Q: What surface does this nanobody cover on its target, a universal stress protein?

A: It covers a patch of helices, loops and a short stretch of strand, mixing hydrophobic and charged side chains. All structures and binding changes here are computed predictions, not measurements.

Q: Here are the sequences, each numbered sequentially, without antibody numbering.

Target: MARSILVAHDDSSHAQAALEYALETFPDARIVLFHAIDPFAVTADESELPPLTESWLEEQRADAAELFEEAREAVVDEDVTIETDTAVGSPPQTILGYVEDSEIDQIVLGGRGRSAGPSSEFRLGSTAELVVRRANVPVIVVR

Starting nanobody: QVQLQESGGGLVQAGGSLRLSCAASGNTYSYNIMGWYRQAPGKEREFVAAINDGGRTYYADSVKGRFTISRDNAKNTVYLQMNSLKPEDTAVYYCASELGAYWGQGTQVTVSS

Structure prediction before any mutation:
């Protein structure tokens, strides 16, 4: 049976690297490119939170669709099939919940790069750290 | 799977109060955002309130100052305290996980004038 792999995408270069790694390493796998819609994400000095209406959620899903289209266009192999999906909530919790509810065998996600500074020490981002600690399936962190 | 069970609805006079409860079952990591929506007859379902796993809350303008959402993570339960109820609050109230990925069956709230 073909393996099903969730690739977490947060609109960063690390996320695109995770997608490319999964496609190269598991060419026969079912790939689900996944994005979390977090209505509680802190933004700059915005004075109002979104209304959290169904129409607002529809706009967020449309924005995610544009993100996914850009990710697909960056992958040059026109024969690859990439499924896409979203869930509402913080990234680590939505990733873990999606895996619980779906037939996902493995998670691939980007690790954050170094925080900056002179140290050579590498730290995982908060999403990767929580997913690694909590997931019930194998997790690959692409650095 | 996530299962959601609402309770606490009923008939109340204008100016009164009700407290709705939503008991959730399943993996607690799946409940990072819980909320309440409502649907009056002939209207679209509308957002009422939400709370994240850290306790941050958000309310629709129509209920701010009157409704309070809270959660008890030990019981996997979310509450909606509804004060100063008005006839226009009459609706079926739905508990939602992930702002609508999972819904309860709904509980009727009727506010008489």
């Amino acid at each position: 049976m073909a393996r099903s792999i969730l690739v977490a995408h947060d609109d960063s270069s690390h996320a695109q690297a995770a997608l490319e790694y999964a496609l190269e390493t598991f060419p026969d796998a079912r790939i689900v490119l996944f994005h979390a819609i977090d209505p509680f994400a802190v933004t700059a000095d915005e004075s109002e939170l979104p209304p959290l209406t169904e129409s607002w959620l529809e706009e967020q899903r449309a924005d995610a669709a544009e993100l996914f289209e850009e990710a697909r266009e960056a992958v040059v192999d026109e024969d690859v099939t990439i499924e896409t999906d979203t869930a509402v909530g913080s990234p680590p919790q939505t990733i873990l919940g999606y895996v619980e509810d779906s037939e996902i065998d493995q998670i691939v996600l980007g690790g954050r790069g170094r925080s900056a500074g002179p140290s050579s020490e590498f730290r995982l981002g908060s999403t990767a750290e929580l997913v690694v600690r909590r997931a019930n399936v194998p997790v690959i962190v692409v650095r | 799977q996530v299962q959601l069970q609402e309770s606490g609805g009923g008939l109340v006079q204008a100016g009164g109060s009700l407290r709705l409860s939503c008991a959730a079952s399943g993996n607690t990591y799946s409940y990072n955002i819980m909320g309440w929506y409502r649907q009056a007859p002939g209207k679209e379902r509308e957002f009422v309130a939400a709370i994240n796993d850290g306790g941050r809350t958000y309310y629709a303008d129509s209920v701010k100052g009157r409704f309070t959402i809270s959660r008890d993570n030990a019981k996997n339960t979310v509450y909606l305290q509804m004060n100063s109820l008005k006839p226009e609050d009459t609706a079926v109230y739905y508990c939602a996980s992930e702002l609508g990925a999972y819904w309860g069956q709904g509980t009727q709230v009727t506010v008489s004038s």

What do N32L, R56H and L99M do, one in each CDR?

A: Predicted affinity decreases. Neither the start nor this variant can be placed reliably on the target, so contacts offer no explanation.

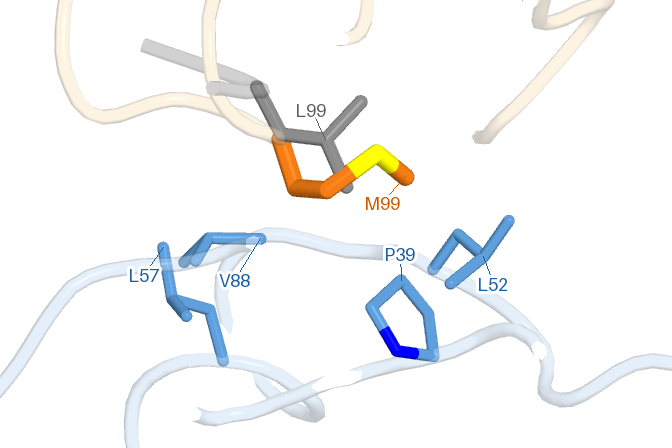
L99M is shown near target Pro39, Leu52, Leu57 and Val88, with the old side chain gray, the new orange and target residues blue. The close-ups each come from a single predicted structure, whose polar contacts are dashed; the text follows the consensus of the predictions, so the two can differ.

Q: What about I33L in CDR1, with R56K and T57K in CDR2?

A: These also decrease predicted affinity, again without a trustworthy pose to interpret. The start remains the best design so far.

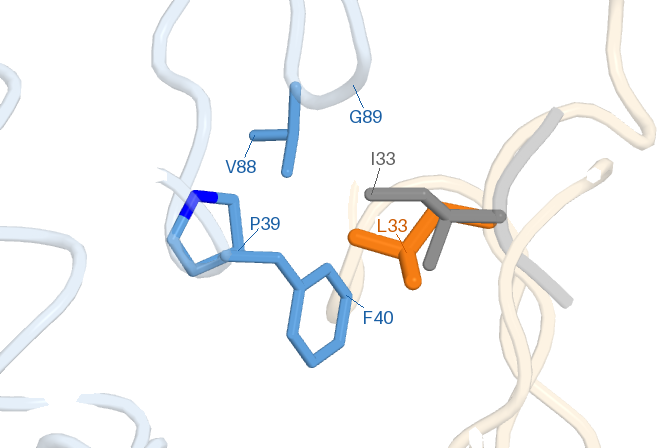
I33L is shown near target Pro39, Phe40 and Val88.

Q: And T28S with S30R, both in CDR1?

A: Predicted affinity increases greatly, and both are kept. A confident pose emerges: binder Ser28 hydrogen-bonds to target Asp101 through backbone and side chain, while binder Arg30 forms a salt bridge with target Asp85 and a hydrogen bond to the Thr86 backbone. Both plausibly suit this acidic area, though their contributions cannot be separated.

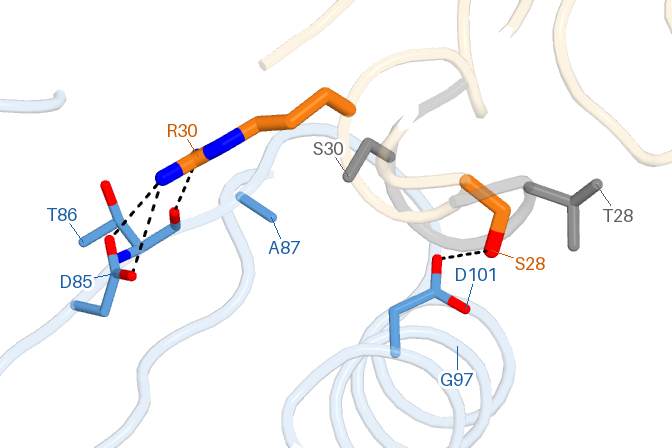
S30R and T28S are shown near target Asp85, Thr86 and Asp101, with the old binder overlaid on the new pose.

Q: How does I33V fare with R56S and Y58G in CDR2?

A: The trio increases predicted affinity and is carried forward. Binder Val33 still meets target Pro39, Phe40 and Val88, but not Gly89. Binder Ser56 loses arginine's hydrogen bond to the target's Phe40 backbone, and Y58G removes most packing against target Phe40, Leu49 and Leu52. These losses do not explain the gain.

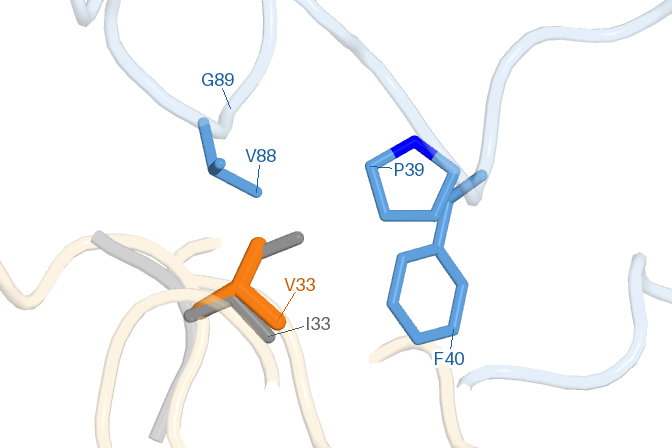
I33V is shown near target Pro39, Phe40, Val88 and Gly89.

Q: What follows from V33A, with E98N in CDR3?

A: Predicted affinity decreases sharply. Binder Ala33 gains a backbone hydrogen bond with target Val88 but leaves Pro39 and Phe40, while binder Asn98 retains glutamate's bond to Val88. The pose shifts, taking binder Tyr29 off target Gly97, Tyr98 and Asp101. Alanine may be too small, or the lost charge may matter.

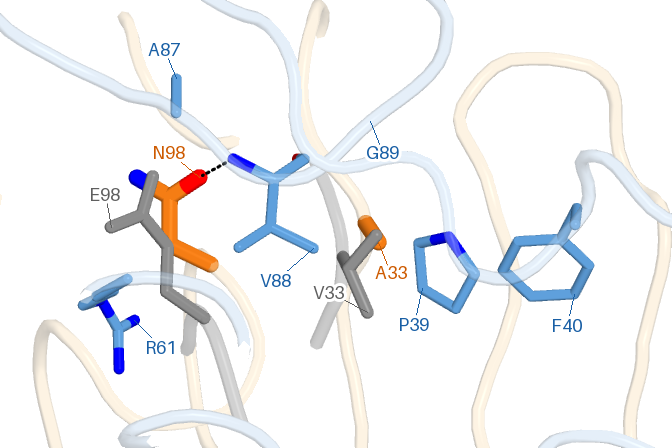
E98N and V33A are shown near target Phe40, Arg61 and Val88.

Q: And A101S alone, in CDR3?

A: It increases predicted affinity and joins the best design so far. The binder's alanine only grazes target Leu57 and Arg61, whereas serine hydrogen-bonds to Arg61. The added hydroxyl, a suitable acceptor for arginine, probably accounts for the gain.

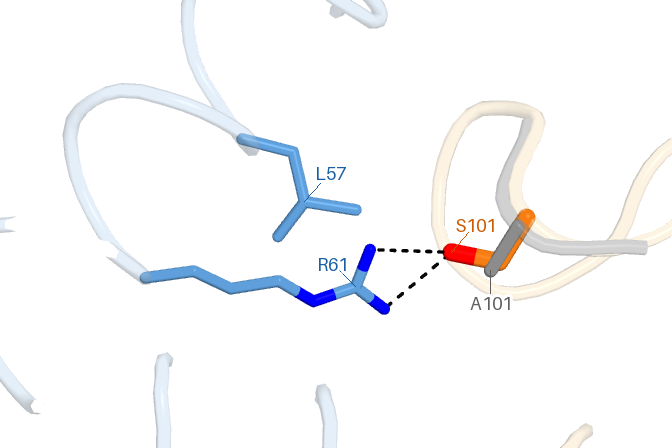
A101S is shown beside target Leu57 and Arg61.

Q: What about N32Y and M34L in CDR1, with D53I and S56R in CDR2?

A: Predicted affinity increases, so all four stay. Binder Tyr32 lies against target Gln93 and Thr94, which asparagine hardly reaches, and the restored binder Arg56 regains its hydrogen bond to the target's Phe40 backbone. Either could contribute. Binder Ile53 has less contact with Gln93 than aspartate does, and position 34 makes no lasting contact either way.

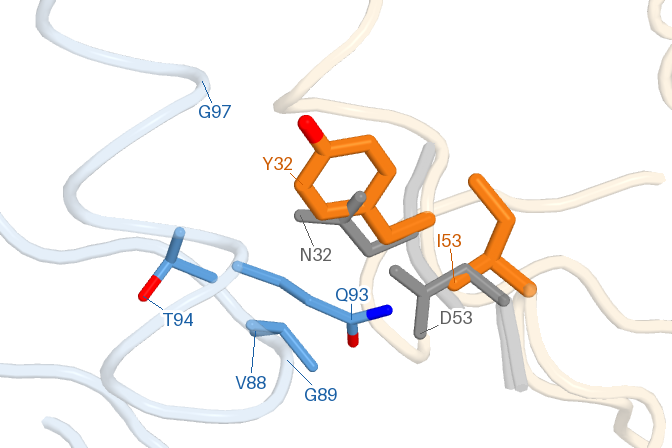
N32Y and D53I are shown near target Gln93 and Thr94.

Q: What happens with I53T, plus G100L in CDR3?

A: The pair decreases predicted affinity. Binder Thr53 rests on target Gln93, and binder Leu100 meets target Glu54, whereas glycine merely brushes Leu57. However, binder Trp103 loses Glu54 and binder Tyr29 loses target Ala87, so the new packing may come at the expense of existing contacts.

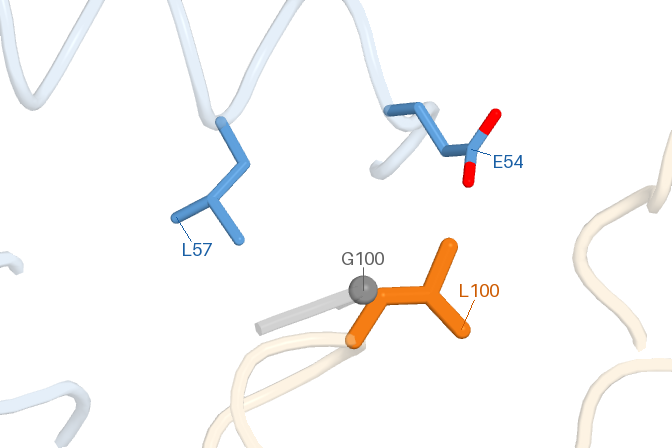
G100L is shown beside target Glu54 and Leu57.

Q: And V33M by itself?

A: Predicted affinity decreases. Methionine keeps valine's contacts with target Phe40 and Val88 and adds Pro39, against which valine no longer packs in the best design so far. Contacts alone do not explain this; perhaps the longer, flexible side chain costs more to hold still.

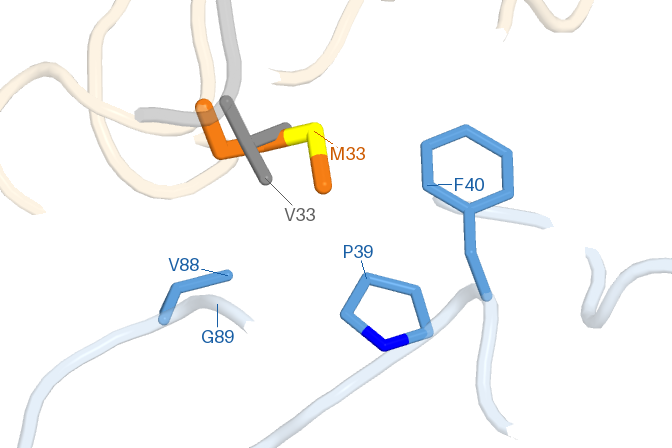
V33M is shown near target Pro39, Phe40 and Val88.

Q: How about Y29M, G58R, L99F and S101N, across all three CDRs?

A: There is a large decrease in predicted affinity. Binder Met29 and Asn101 keep similar partners, binder Arg58 adds packing on target Phe40, Leu49 and Leu52, and binder Phe99 trades target Trp56 for Phe40 and Val88. The damage may be indirect: binder Ser28 loses its backbone bond to target Asp101, and binder Glu98 its salt bridge with target Arg61.

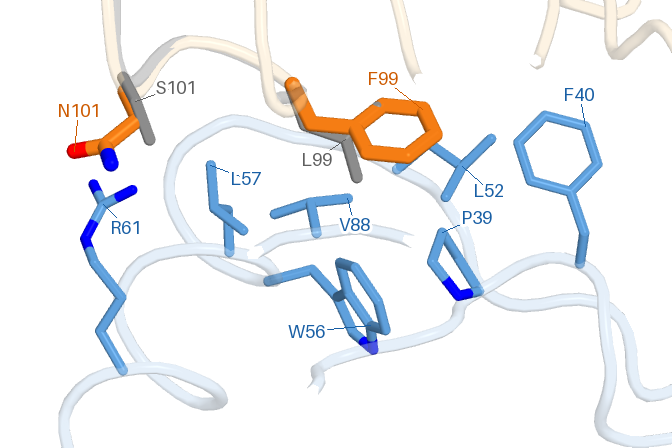
L99F and S101N are shown near target Phe40, Trp56 and Arg61.

Q: What do R30G and Y32R do, with A50L and I51K in CDR2?

A: They decrease predicted affinity steeply. Binder Gly30 loses arginine's bonds to target Asp85 and Thr86, and binder Arg32 hydrogen-bonds to target Gln93 but leaves Thr94. Binder Leu50 gains packing on target Leu49 and Leu52, while binder Lys51 finds no stable partner. The pose moves, possibly because the Arg30 anchor is gone.

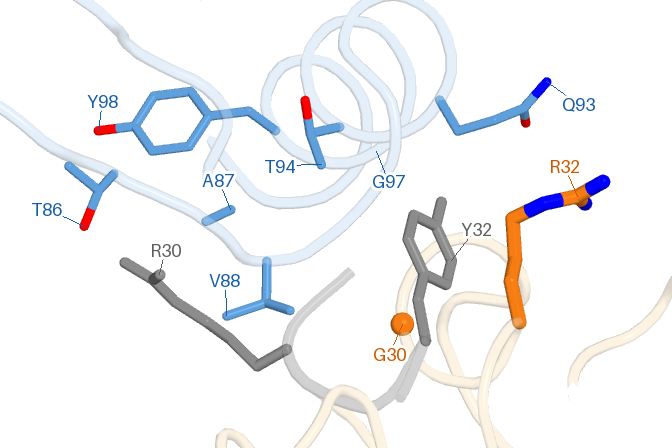
Y32R and R30G are shown near target Thr86, Gln93 and Thr94.

Q: And R30S, V33I, L34M and I53D, which restore starting residues?

A: Predicted affinity decreases greatly. Binder Ser30 loses the bonds to target Asp85 and Thr86, binder Ile33 swaps target Val88 for Pro39, and binder Met34 and Asp53 make no persistent contact. Again the pose shifts and binder Ser28 loses its backbone bond to target Asp101, consistent with Arg30 holding CDR1 in place.

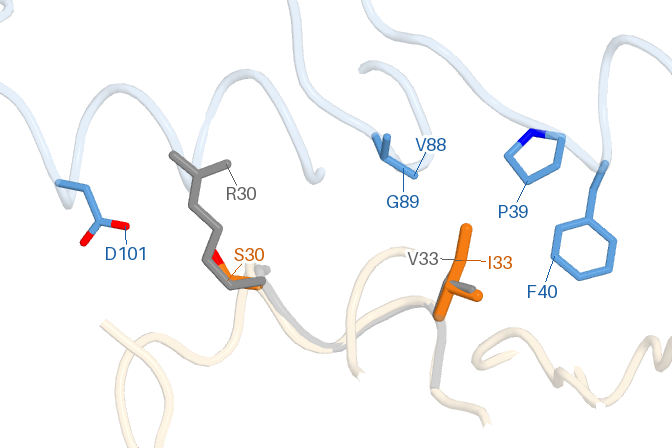
V33I and R30S are shown near target Phe40, Val88 and Asp101, with the old binder overlaid on the new pose.

Q: What about Y29W, A50E and I51M?

A: A large decrease in predicted affinity follows, and the pose becomes uncertain. Tryptophan may not fit where binder Tyr29 meets target Ala87, Gly97, Tyr98 and Asp101, or glutamate may be unwelcome near the hydrophobic target Phe40 and Leu52. Both explanations are tentative.

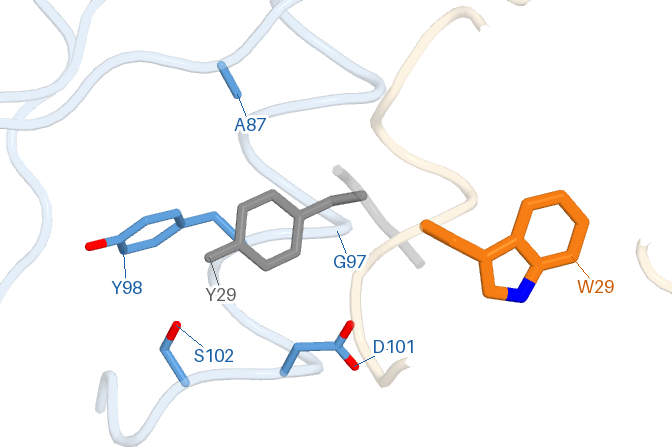
Y29W is overlaid on the earlier pose near target Ala87, Gly97, Tyr98 and Asp101.

Q: How do Y29F, Y32Q and R56Q fare?

A: For this variant, predicted affinity decreases. Binder Phe29 and Gln32 keep the same partners, while binder Gln56 still touches target Phe40 but loses the hydrogen bond to its backbone. That loss may contribute, although the earlier variant containing R56S improves despite it.

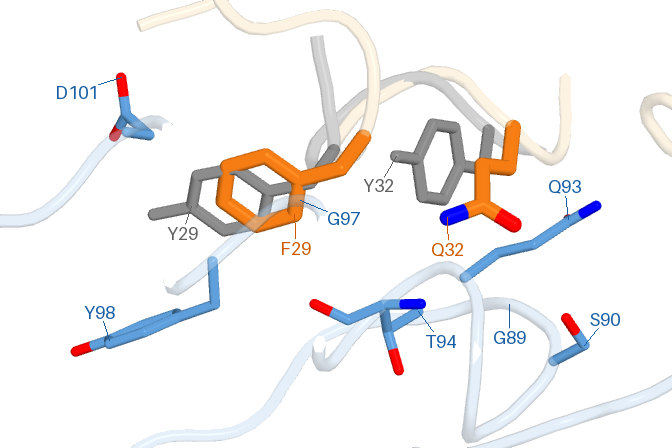
Y29F and Y32Q are shown near target Gln93, Thr94, Tyr98 and Asp101.

Q: And I53A, R56Y, G58D and L99W?

A: Predicted affinity decreases sharply, leaving no dependable pose. Tryptophan might crowd the space binder Leu99 fills among target Pro39, Leu52, Trp56 and Leu57, and binder Asp58 would bring charge near hydrophobic residues, but no single substitution can be blamed.

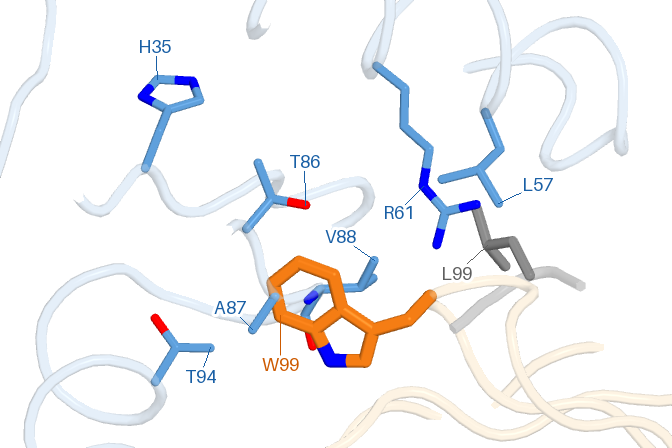
L99W is overlaid on the earlier pose near target Leu57, Arg61 and Val88.

Q: Which design is best overall?

A: The one carrying T28S, S30R, N32Y, I33V, M34L, D53I, Y58G and A101S. It has a confidently modelled interface and far higher predicted affinity than the start.

Its sequence: QVQLQESGGGLVQAGGSLRLSCAASGNSYRYYVLGWYRQAPGKEREFVAAINIGGRTGYADSVKGRFTISRDNAKNTVYLQMNSLKPEDTAVYYCASELGSYWGQGTQVTVSS

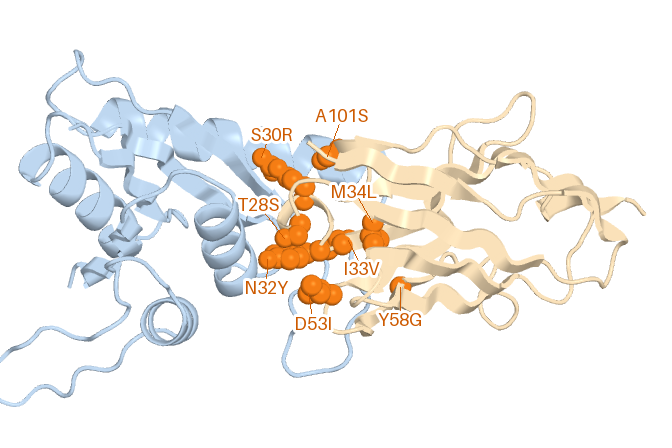
The final complex shows the target in pale blue and the binder in pale orange, with side chains that differ from the start as orange spheres.

Q: What does this target want from a binder?

A: The predictions favor polar anchors around modestly sized hydrophobic residues. In CDR1, that means Ser28 and Arg30 facing target Asp101 and Asp85, tyrosines at 29 and 32 against the helix bearing target Gln93 and Tyr98, and compact Val33 on target Phe40 and Val88. In CDR2, Arg56 bonds to the target's Phe40 backbone. In CDR3, Leu99 fills the hydrophobic patch, while acidic Glu98 and small, polar Ser101 engage target Arg61. Framework Tyr37 and Phe47 meet target Leu52, and framework Arg45 and Trp103 meet target Glu54.

The predictions disfavor methionine at binder position 33, along with variants that remove Arg30 or Glu98, replace Tyr29 or enlarge Leu99 to an aromatic residue. Only A101S and V33M are tested alone, so the other preferences are inferences. Above all, the predictions argue against adding packing at the cost of the polar anchors.